# Designing a minibinder against Clostridium shikimate kinase

The target is shikimate kinase from Clostridium: MKLLETNIVLIGMPGCGKTTIGKKLSEKIGVKFCDVDEYIVNYTKKSIGELFLKGEDYFRRIEREAIKELSKEYPQIIATGGGVVKDSRNINELKKNGTIIFINRPLENILSDINIKERPLLKEKPEKLYDIYKERYKLYKGYCNKEIINKNLYNCIDDICNYIKI

The starting minibinder is: MKDFFDLLFDFYDKGDNFSLEEVEEQFKFLIREAEKYSKEHGADFKILKSLVEMVYDEKKAKAEAQ

Predicted complex (target, then binder):
């Protein structure tokens, strides 16, 4: 049995499965799990929405500080917010003691989870949604050490373990 | 009837020539509309917020380039 020596950092869209995968991976490997957004909420005593309403730059500064602190501790599994990749300083900090895994859940699957009723989204051209997503995907793809597609939760966990050789 | 997604796509379609101030105002407006939609329909706010943020990033970059 090999012990994890560094962090496993999960990046990707909200709804891609980072928290669920991170918790199950934490149980499997026996290291702690941390969600950066939950850390921020606990530290500030404010919701993510409340922080964004003070301005995106305000939230991003808090997020950057949280990542600097969390990156100092290892081994652990860190699930990040979807916009962490907007600032390369976050990526640089996370890579110091960790491996970055992009959890790629197909956009149509993420969007289907918010489809509680029949909605215009499913009747509009998916092109607009892919156009909106395209630049963020480039950031996830460009910064990660490994991209893993999440179509099946347990296959995704196995793929992560195989990649990090645990 | 204009819901959150109608408003998001309006910003995507019409926001290319917005000033930076107009882009910031639309961002805050759409974050509030995302929260409202999430409460009314049970949709995951983090996903809706992420869509707003991605459109905002594009329009902010265009406004800064003007």
């Amino acid at each position: 049995m090999k012990l994890l020596e560094t962090n496993i950092v999960l990046i990707g869209m909200p709804g891609c499965g980072k928290t669920t995968i991170g918790k199950k991976l934490s149980e499997k490997i026996g290291v702690k799990f941390c969600d950066v957004d939950e850390y921020i909420v606990n530290y500030t005593k404010k919701s993510i929405g409340e922080l964004f309403l003070k301005g995106e730059d305000y939230f991003r500064r808090i997020e950057r500080e949280a990542i600097k602190e969390l990156s100092k501790e290892y081994p652990q599994i860190i699930a990040t917010g979807g916009g962490v990749v907007k600032d390369s300083r976050n990526i640089n900090e996370l890579k110091k003691n960790g491996t970055i895994i992009f959890i790629n859940r197909p956009l149509e699957n993420i969007l289907s989870d918010i489809n509680i009723k029949e909605r215009p989204l499913l009747k509009e051209k998916p092109e607009k949604l892919y156009d909106i997503y395209k630049e963020r995907y480039k950031l996830y793809k460009g910064y990660c050490n490994k991209e893993i597609i999440n179509k099946n939760l347990y296959n995704c966990i196995d793929d992560i373990c195989n990649y990090i050789k645990i | 009837m204009k819901d959150f997604f109608d408003l998001l796509f309006d910003f995507y379609d019409k926001g290319d020539n917005f000033s930076l101030e107009e882009v910031e105002e639309q961002f805050k407006f759409l974050i509030r509309e995302a929260e409202k939609y999430s409460k009314e329909h049970g949709a995951d706010f983090k996903i809706l917020k992420s869509l707003v943020e991605m459109v905002y990033d594009e329009k902010k970059a265009k406004a800064e380039a003007q």

Every structure and every effect on binding described here is a computer prediction, not a measurement.

1. The first candidate is D44F. Binder D44 sits in the loop between helices 2 and 3, where it only grazes target I114. Introducing D44F lowers the predicted affinity, so the starting design remains the reference, the best design so far. The candidate has no reliable docking position, leaving no new contacts to inspect. Aspartate often helps shape a turn, and a bulky aromatic ring may serve that role poorly.

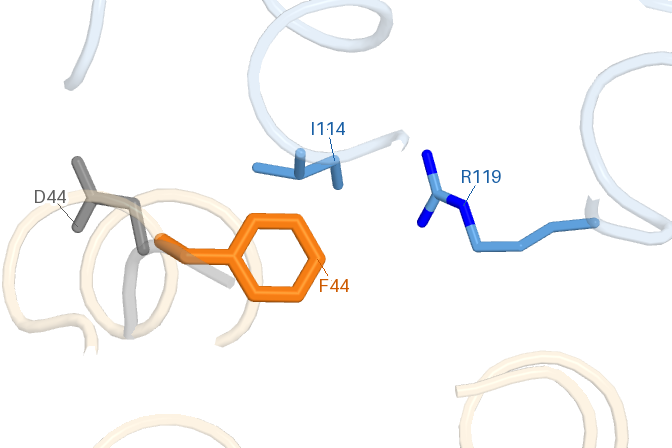
D44F overlaid on the reference near target I114 and R119, with the old side chain in gray, the new one in orange and target residues in blue. These views use one predicted model apiece and draw its polar contacts as dashes; the text counts only contacts that most of the models share.

2. Next door in the same loop, A43L enlarges an alanine that rests against target I114. The computed verdict is unfavorable, and the substitution is dropped. Again, no convincing complex emerges. One possibility is that alanine already fills the available space and leucine crowds it.

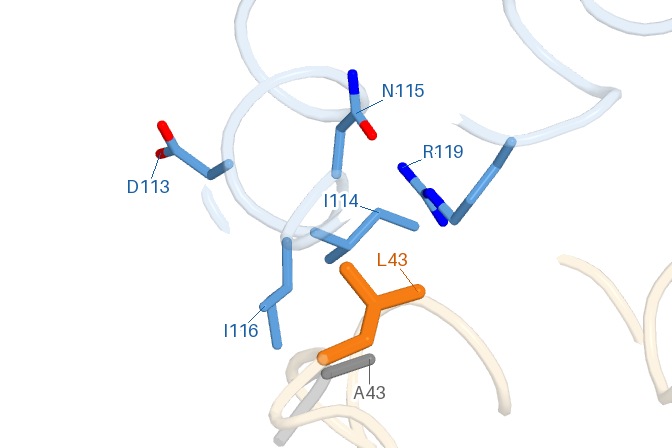
A43L overlaid on the reference, beside target residues D113 to I116 and R119.

3. D13E lengthens a side chain on binder helix 1 that forms a salt bridge with target K128. Against the reference, this is predicted to make a far poorer binder, and D13 stays. The candidate cannot be placed on the target with confidence. Since the charge is unchanged, the length and geometry of the acid may matter, though there are no contacts to confirm it.

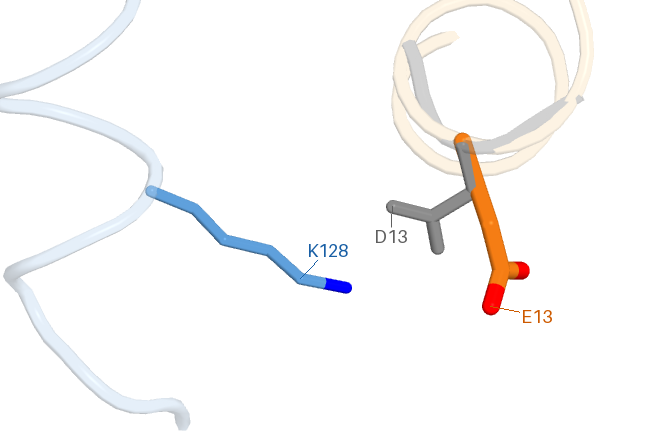
D13E overlaid on the reference, with target K128.

4. K46M changes a lysine on binder helix 3 that lies against target P14 and forms a salt bridge with target D37. Relative to the reference, the candidate is expected to bind far better, and it becomes the new reference. M46 keeps the P14 contact and gives up the salt bridge for packing against target I48. The gain comes even though binder K49 now sits near the like charge of target R60. Methionine offers much of lysine's reach without a charged tip to strip of water, which probably suits a spot between proline and isoleucine.

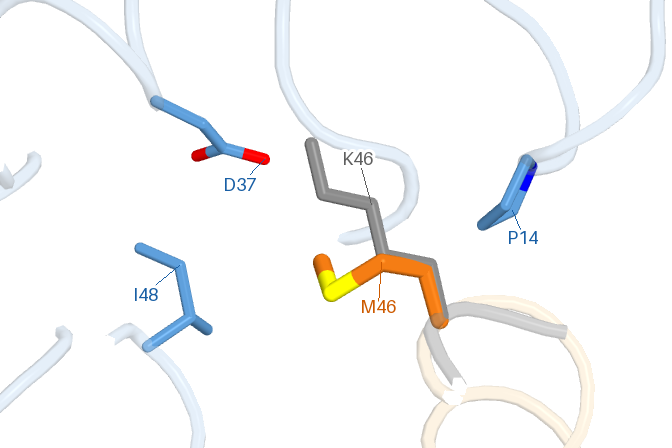
K46M with target P14, D37 and I48.

5. Now consider I47V, which trims a helix 3 residue nestled against target P14, I110 and I114. It makes little difference to predicted binding, so the reference keeps I47. Valine reaches the same target residues. A slightly smaller branched, nonpolar side chain appears to be enough for this patch.

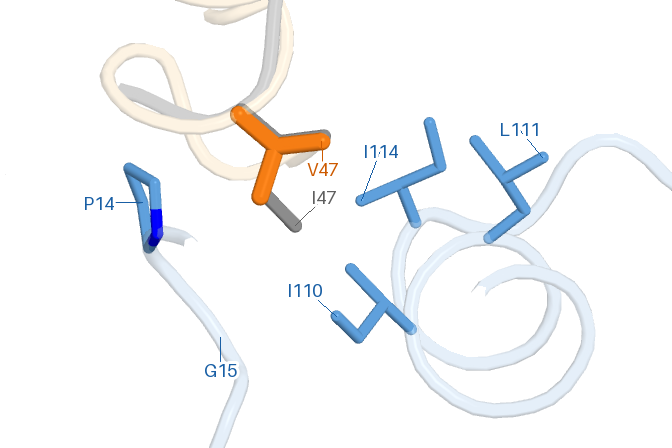
I47V among target P14, G15, I110, L111 and I114.

6. I47E puts an acid at that same position, where isoleucine meets target P14, I110 and I114. Introducing it sharply decreases the predicted affinity, and it is discarded. No dependable binding arrangement is found. Taken with the valine result, this suggests that the site tolerates a small change in size but not a charge buried among nonpolar neighbors.

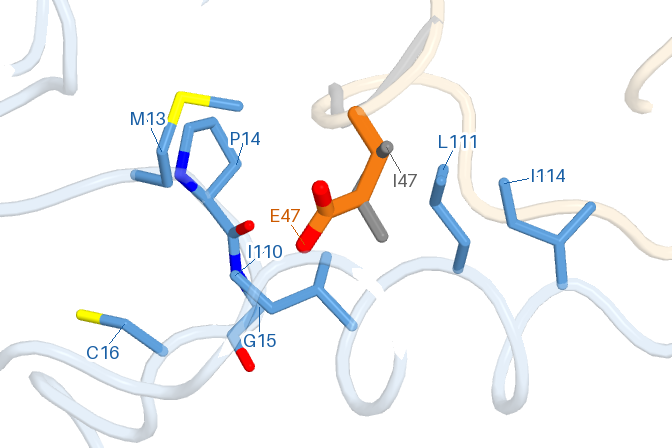
I47E overlaid on the reference, near target P14, I110, L111 and I114.

7. F9A+F45L replaces two binder phenylalanines. F9, on helix 1, packs against target K128, L129 and I132, while F45, on helix 3, covers target G49. The computed verdict on the pair is strongly unfavorable, and neither is kept. A9 only brushes target L121 and K128, and L45 makes no lasting contact. Binder D6 also loses its salt bridge to target R119, and binder K49 moves away from target I48 and R60. Lost nonpolar packing is the likely cause, but the cost cannot be divided between the substitutions.

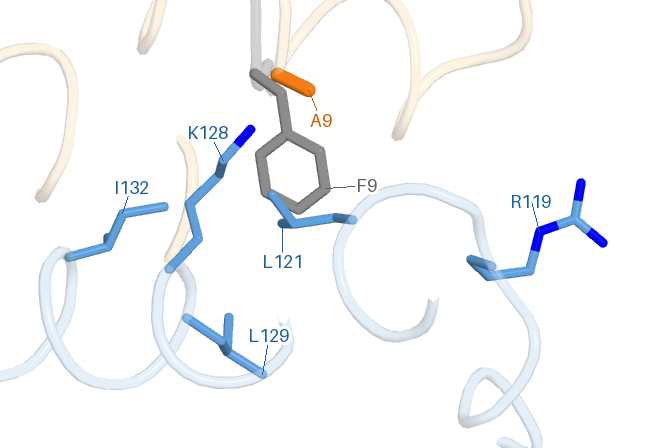
F9A with target R119, L121, K128, L129 and I132.

8. F9I changes only the ring that lies across target K128, L129 and I132. The result is predicted to be a poorer binder than the reference, so F9 stays. Isoleucine holds on to K128 but loses L129 and I132. Being hydrophobic seems insufficient here: both isoleucine and alanine fall short of the residues that the larger ring reaches.

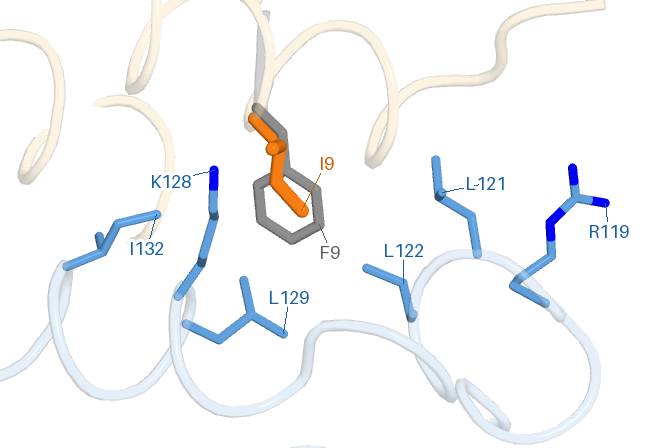
F9I with nearby target residues, including K128, L129 and I132.

9. In Y12W+M54H, the helix 1 tyrosine being replaced touches target K128 and I132, and the helix 3 methionine sits among target M13, I132, Y133 and R136. This candidate is expected to bind far worse than the reference and is set aside. It docks differently, with W12 against target M13, P14, I110 and I132, and H54 over by target I114 and L122. A bulkier ring at 12, a more polar residue at 54, or both may be incompatible with the original fit.

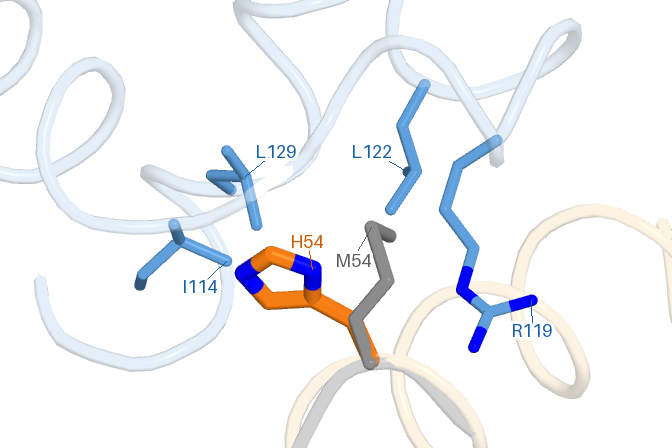
M54H with the two binders superimposed, near target I114, R119, L122 and L129.

10. Take F5L, near the start of helix 1, where the binder's phenylalanine leans on target R119. It hurts predicted binding and is not carried forward. Leucine makes only glancing contact with target R119 and L121. A flat aromatic face can lie along an arginine side chain, and the smaller leucine probably offers less useful surface.

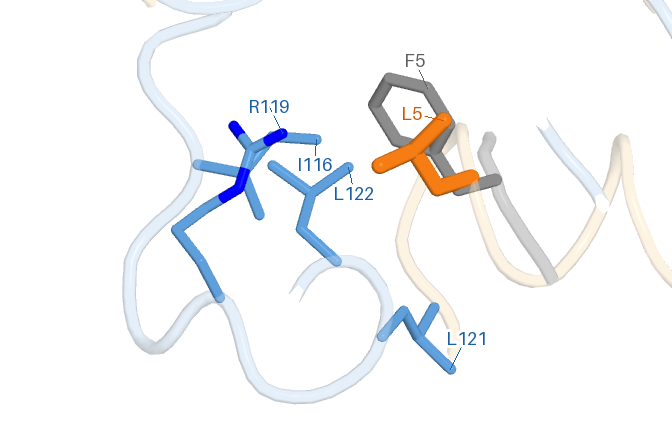
F5L with target I116, R119, L121 and L122.

11. H41F swaps a ring at the end of binder helix 2 that just skims target N115. Introducing it leaves the predicted affinity about the same, and the reference is unchanged. Phenylalanine skims N115 too. The position seems too peripheral for extra hydrophobicity to pay off.

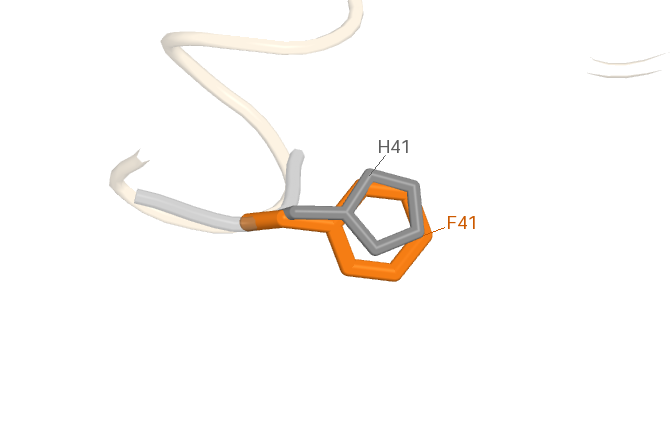
H41F on the binder, with no target residue close enough to be drawn.

12. L51F enlarges a helix 3 leucine that sits at the edge of contact with target L129 and I132. The computed verdict is favorable, and this candidate becomes the reference, now carrying K46M+L51F. F51 packs properly against both residues and also reaches target M13 and L111. Binder E53 loses its salt bridges to target K86 and R136 along the way. The ring likely fills a hydrophobic hollow that leucine left partly empty, outweighing those losses.

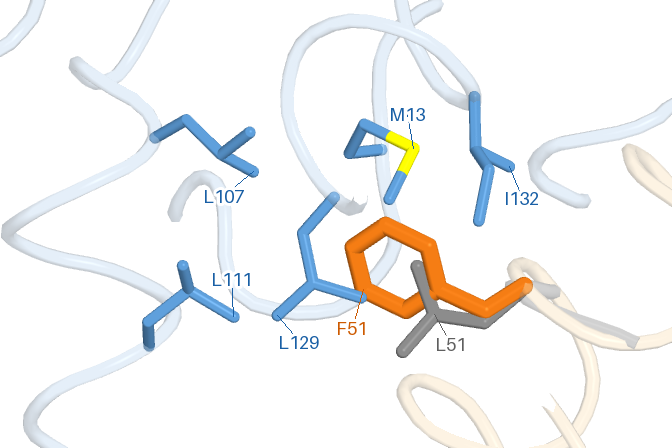
L51F among target M13, L107, L111, L129 and I132.

13. D13E+M46Q alters both the binder's salt bridge to target K128 and the methionine lying against target P14 and I48. Against the reference, the pair is predicted to give a much poorer binder, so D13 and M46 remain. The binder shifts, and E13 now pairs with target K18 and hydrogen-bonds to the backbone of target G82. Q46 finds no stable partner, and helix 2 loses the contacts of F27 with target E56 and of I31 and R32 with target L53. D13E was already very costly alone in the predictions, so this says little about glutamine at 46.

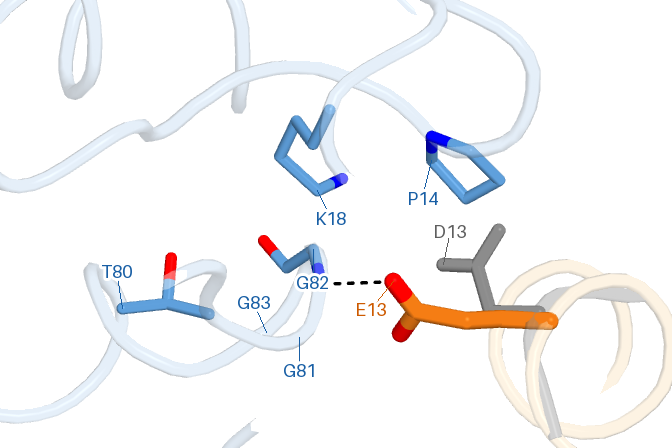
D13E with the two binders superimposed, near target P14, K18 and T80 to G83.

14. F27W+E53K changes neighbors on helices 2 and 3. Binder F27 rests on target F52 and E56. Binder E53 also touches target F52 and forms a salt bridge with target R60, while sitting close to the like-charged E56. The candidate is expected to bind far worse than the reference and is dropped. It yields no trustworthy complex. Lysine would face the positive charges of target R60, K86 and R136, and tryptophan may be too large, but neither explanation is tested separately.

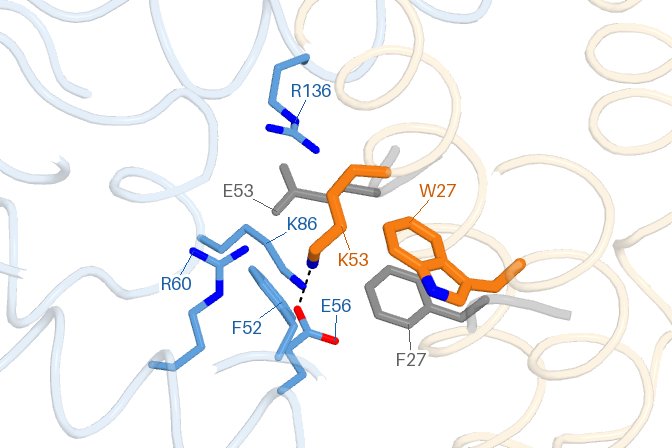
F27W+E53K with target F52, E56, R60, K86 and R136.

15. Next is Y12F, which removes only the hydroxyl from a binder tyrosine that, in the current reference, packs against target I132. It badly hurts predicted binding, and Y12 is retained. The binder adopts a different orientation, with F12 against target P14 and I110, much where W12 went. Tyrosine's polar tip may discourage the ring from settling on that nonpolar patch. The contacts show no hydrogen bond for the hydroxyl, so they don't explain the size of the effect.

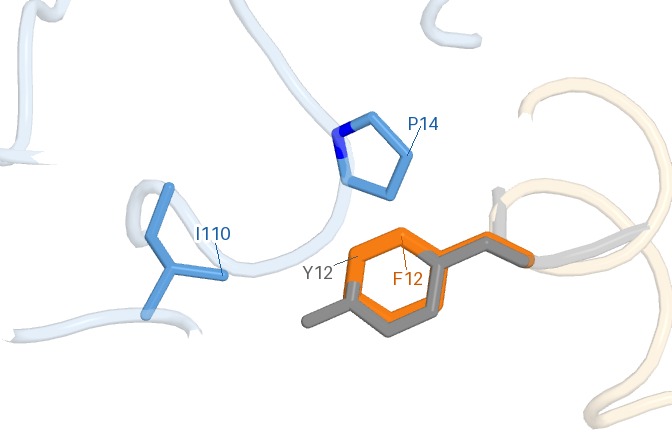
Y12F with the two binders superimposed, near target P14 and I110.

16. D6E+S50D lengthens the helix 1 acid that pairs with target R119 and replaces a helix 3 serine that touches target P14. Introducing the pair increases the predicted affinity, and both join K46M+L51F in the new reference. E6 loses the R119 salt bridge and barely reaches target L121. D50 keeps the P14 contact and forms a salt bridge with target R136, which binder D57 lets go. Elsewhere, binder F5 gains contact with target L129, binder F51 reaches target L107, and binder E53 regains target K86. An acid near R136 and closer nonpolar packing are plausible reasons, but neither substitution can be credited alone.

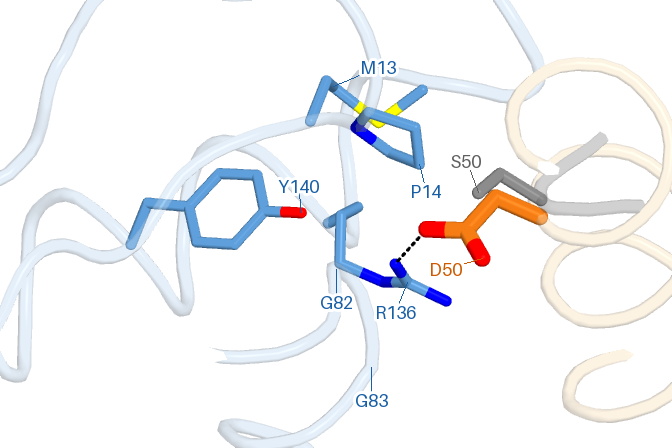
S50D with nearby target residues, including M13, P14, R136 and Y140.

17. V55P places a proline within binder helix 3, where valine packs against target I132. The computed verdict is strongly unfavorable, and V55 stays. P55 hardly meets I132, although binder Y12 picks up a contact with target K128. Proline lacks the backbone NH needed for helical hydrogen bonding, so it probably distorts the helix that carries much of the interface.

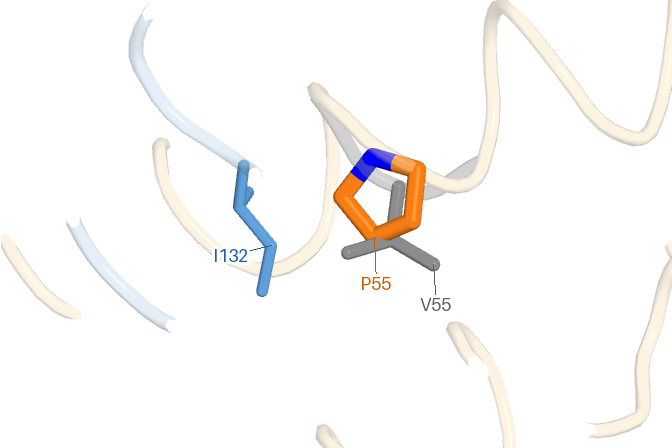
V55P beside target I132.

The best design overall is candidate 16, which carries D6E+K46M+S50D+L51F. It has a confidently modelled interface and is predicted to bind far better than the starting design.

Its sequence is: MKDFFELLFDFYDKGDNFSLEEVEEQFKFLIREAEKYSKEHGADFMILKDFVEMVYDEKKAKAEAQ

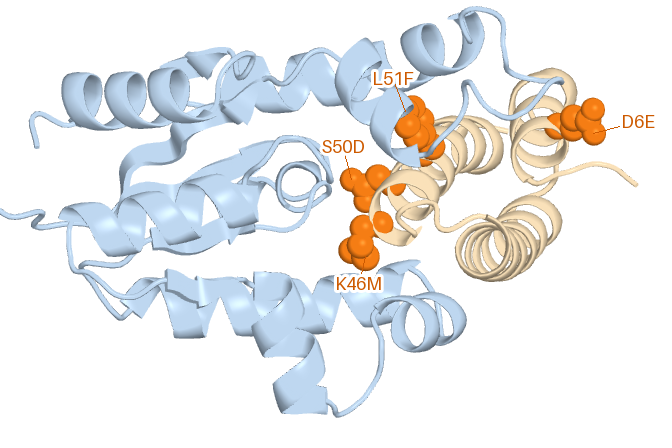
The final complex, with the target in pale blue, the binder in pale orange and the side chains that differ from the start as orange spheres.

So what does this target want? The predictions favor a binder whose helix 3 presents well-fitted nonpolar side chains: methionine at 46 against target P14 and I48, isoleucine or valine at 47 against target P14, I110 and I114, and phenylalanine at 51 in the hollow lined by target M13, L107, L111, L129 and I132. Binder M54 and V55 extend that surface around target I132. On helix 1, the predictions favor phenylalanine at 5 and 9, tyrosine at 12, and aspartate at 13 to pair with target K128.

Beside this core, the best design sets the binder's acidic D50, E53 and D57 against the basic cluster of target R60, K86 and R136. Binder F27, K28, I31 and R32 cover the region of target F52, L53 and E56, and binder F45 rests on target G49. The evidence for these positions is less direct, since they were changed only in pairs or not at all.

The predictions argue against a charge at binder position 47, proline at 55, bulky hydrophobic replacements at loop positions 43 and 44, and smaller side chains at 5 and 9. Even the conservative D13E and Y12F are computed to be very costly. Salt bridges are not all worth protecting, though: both single substitutions that improve predicted binding give up ion pairs while gaining nonpolar packing.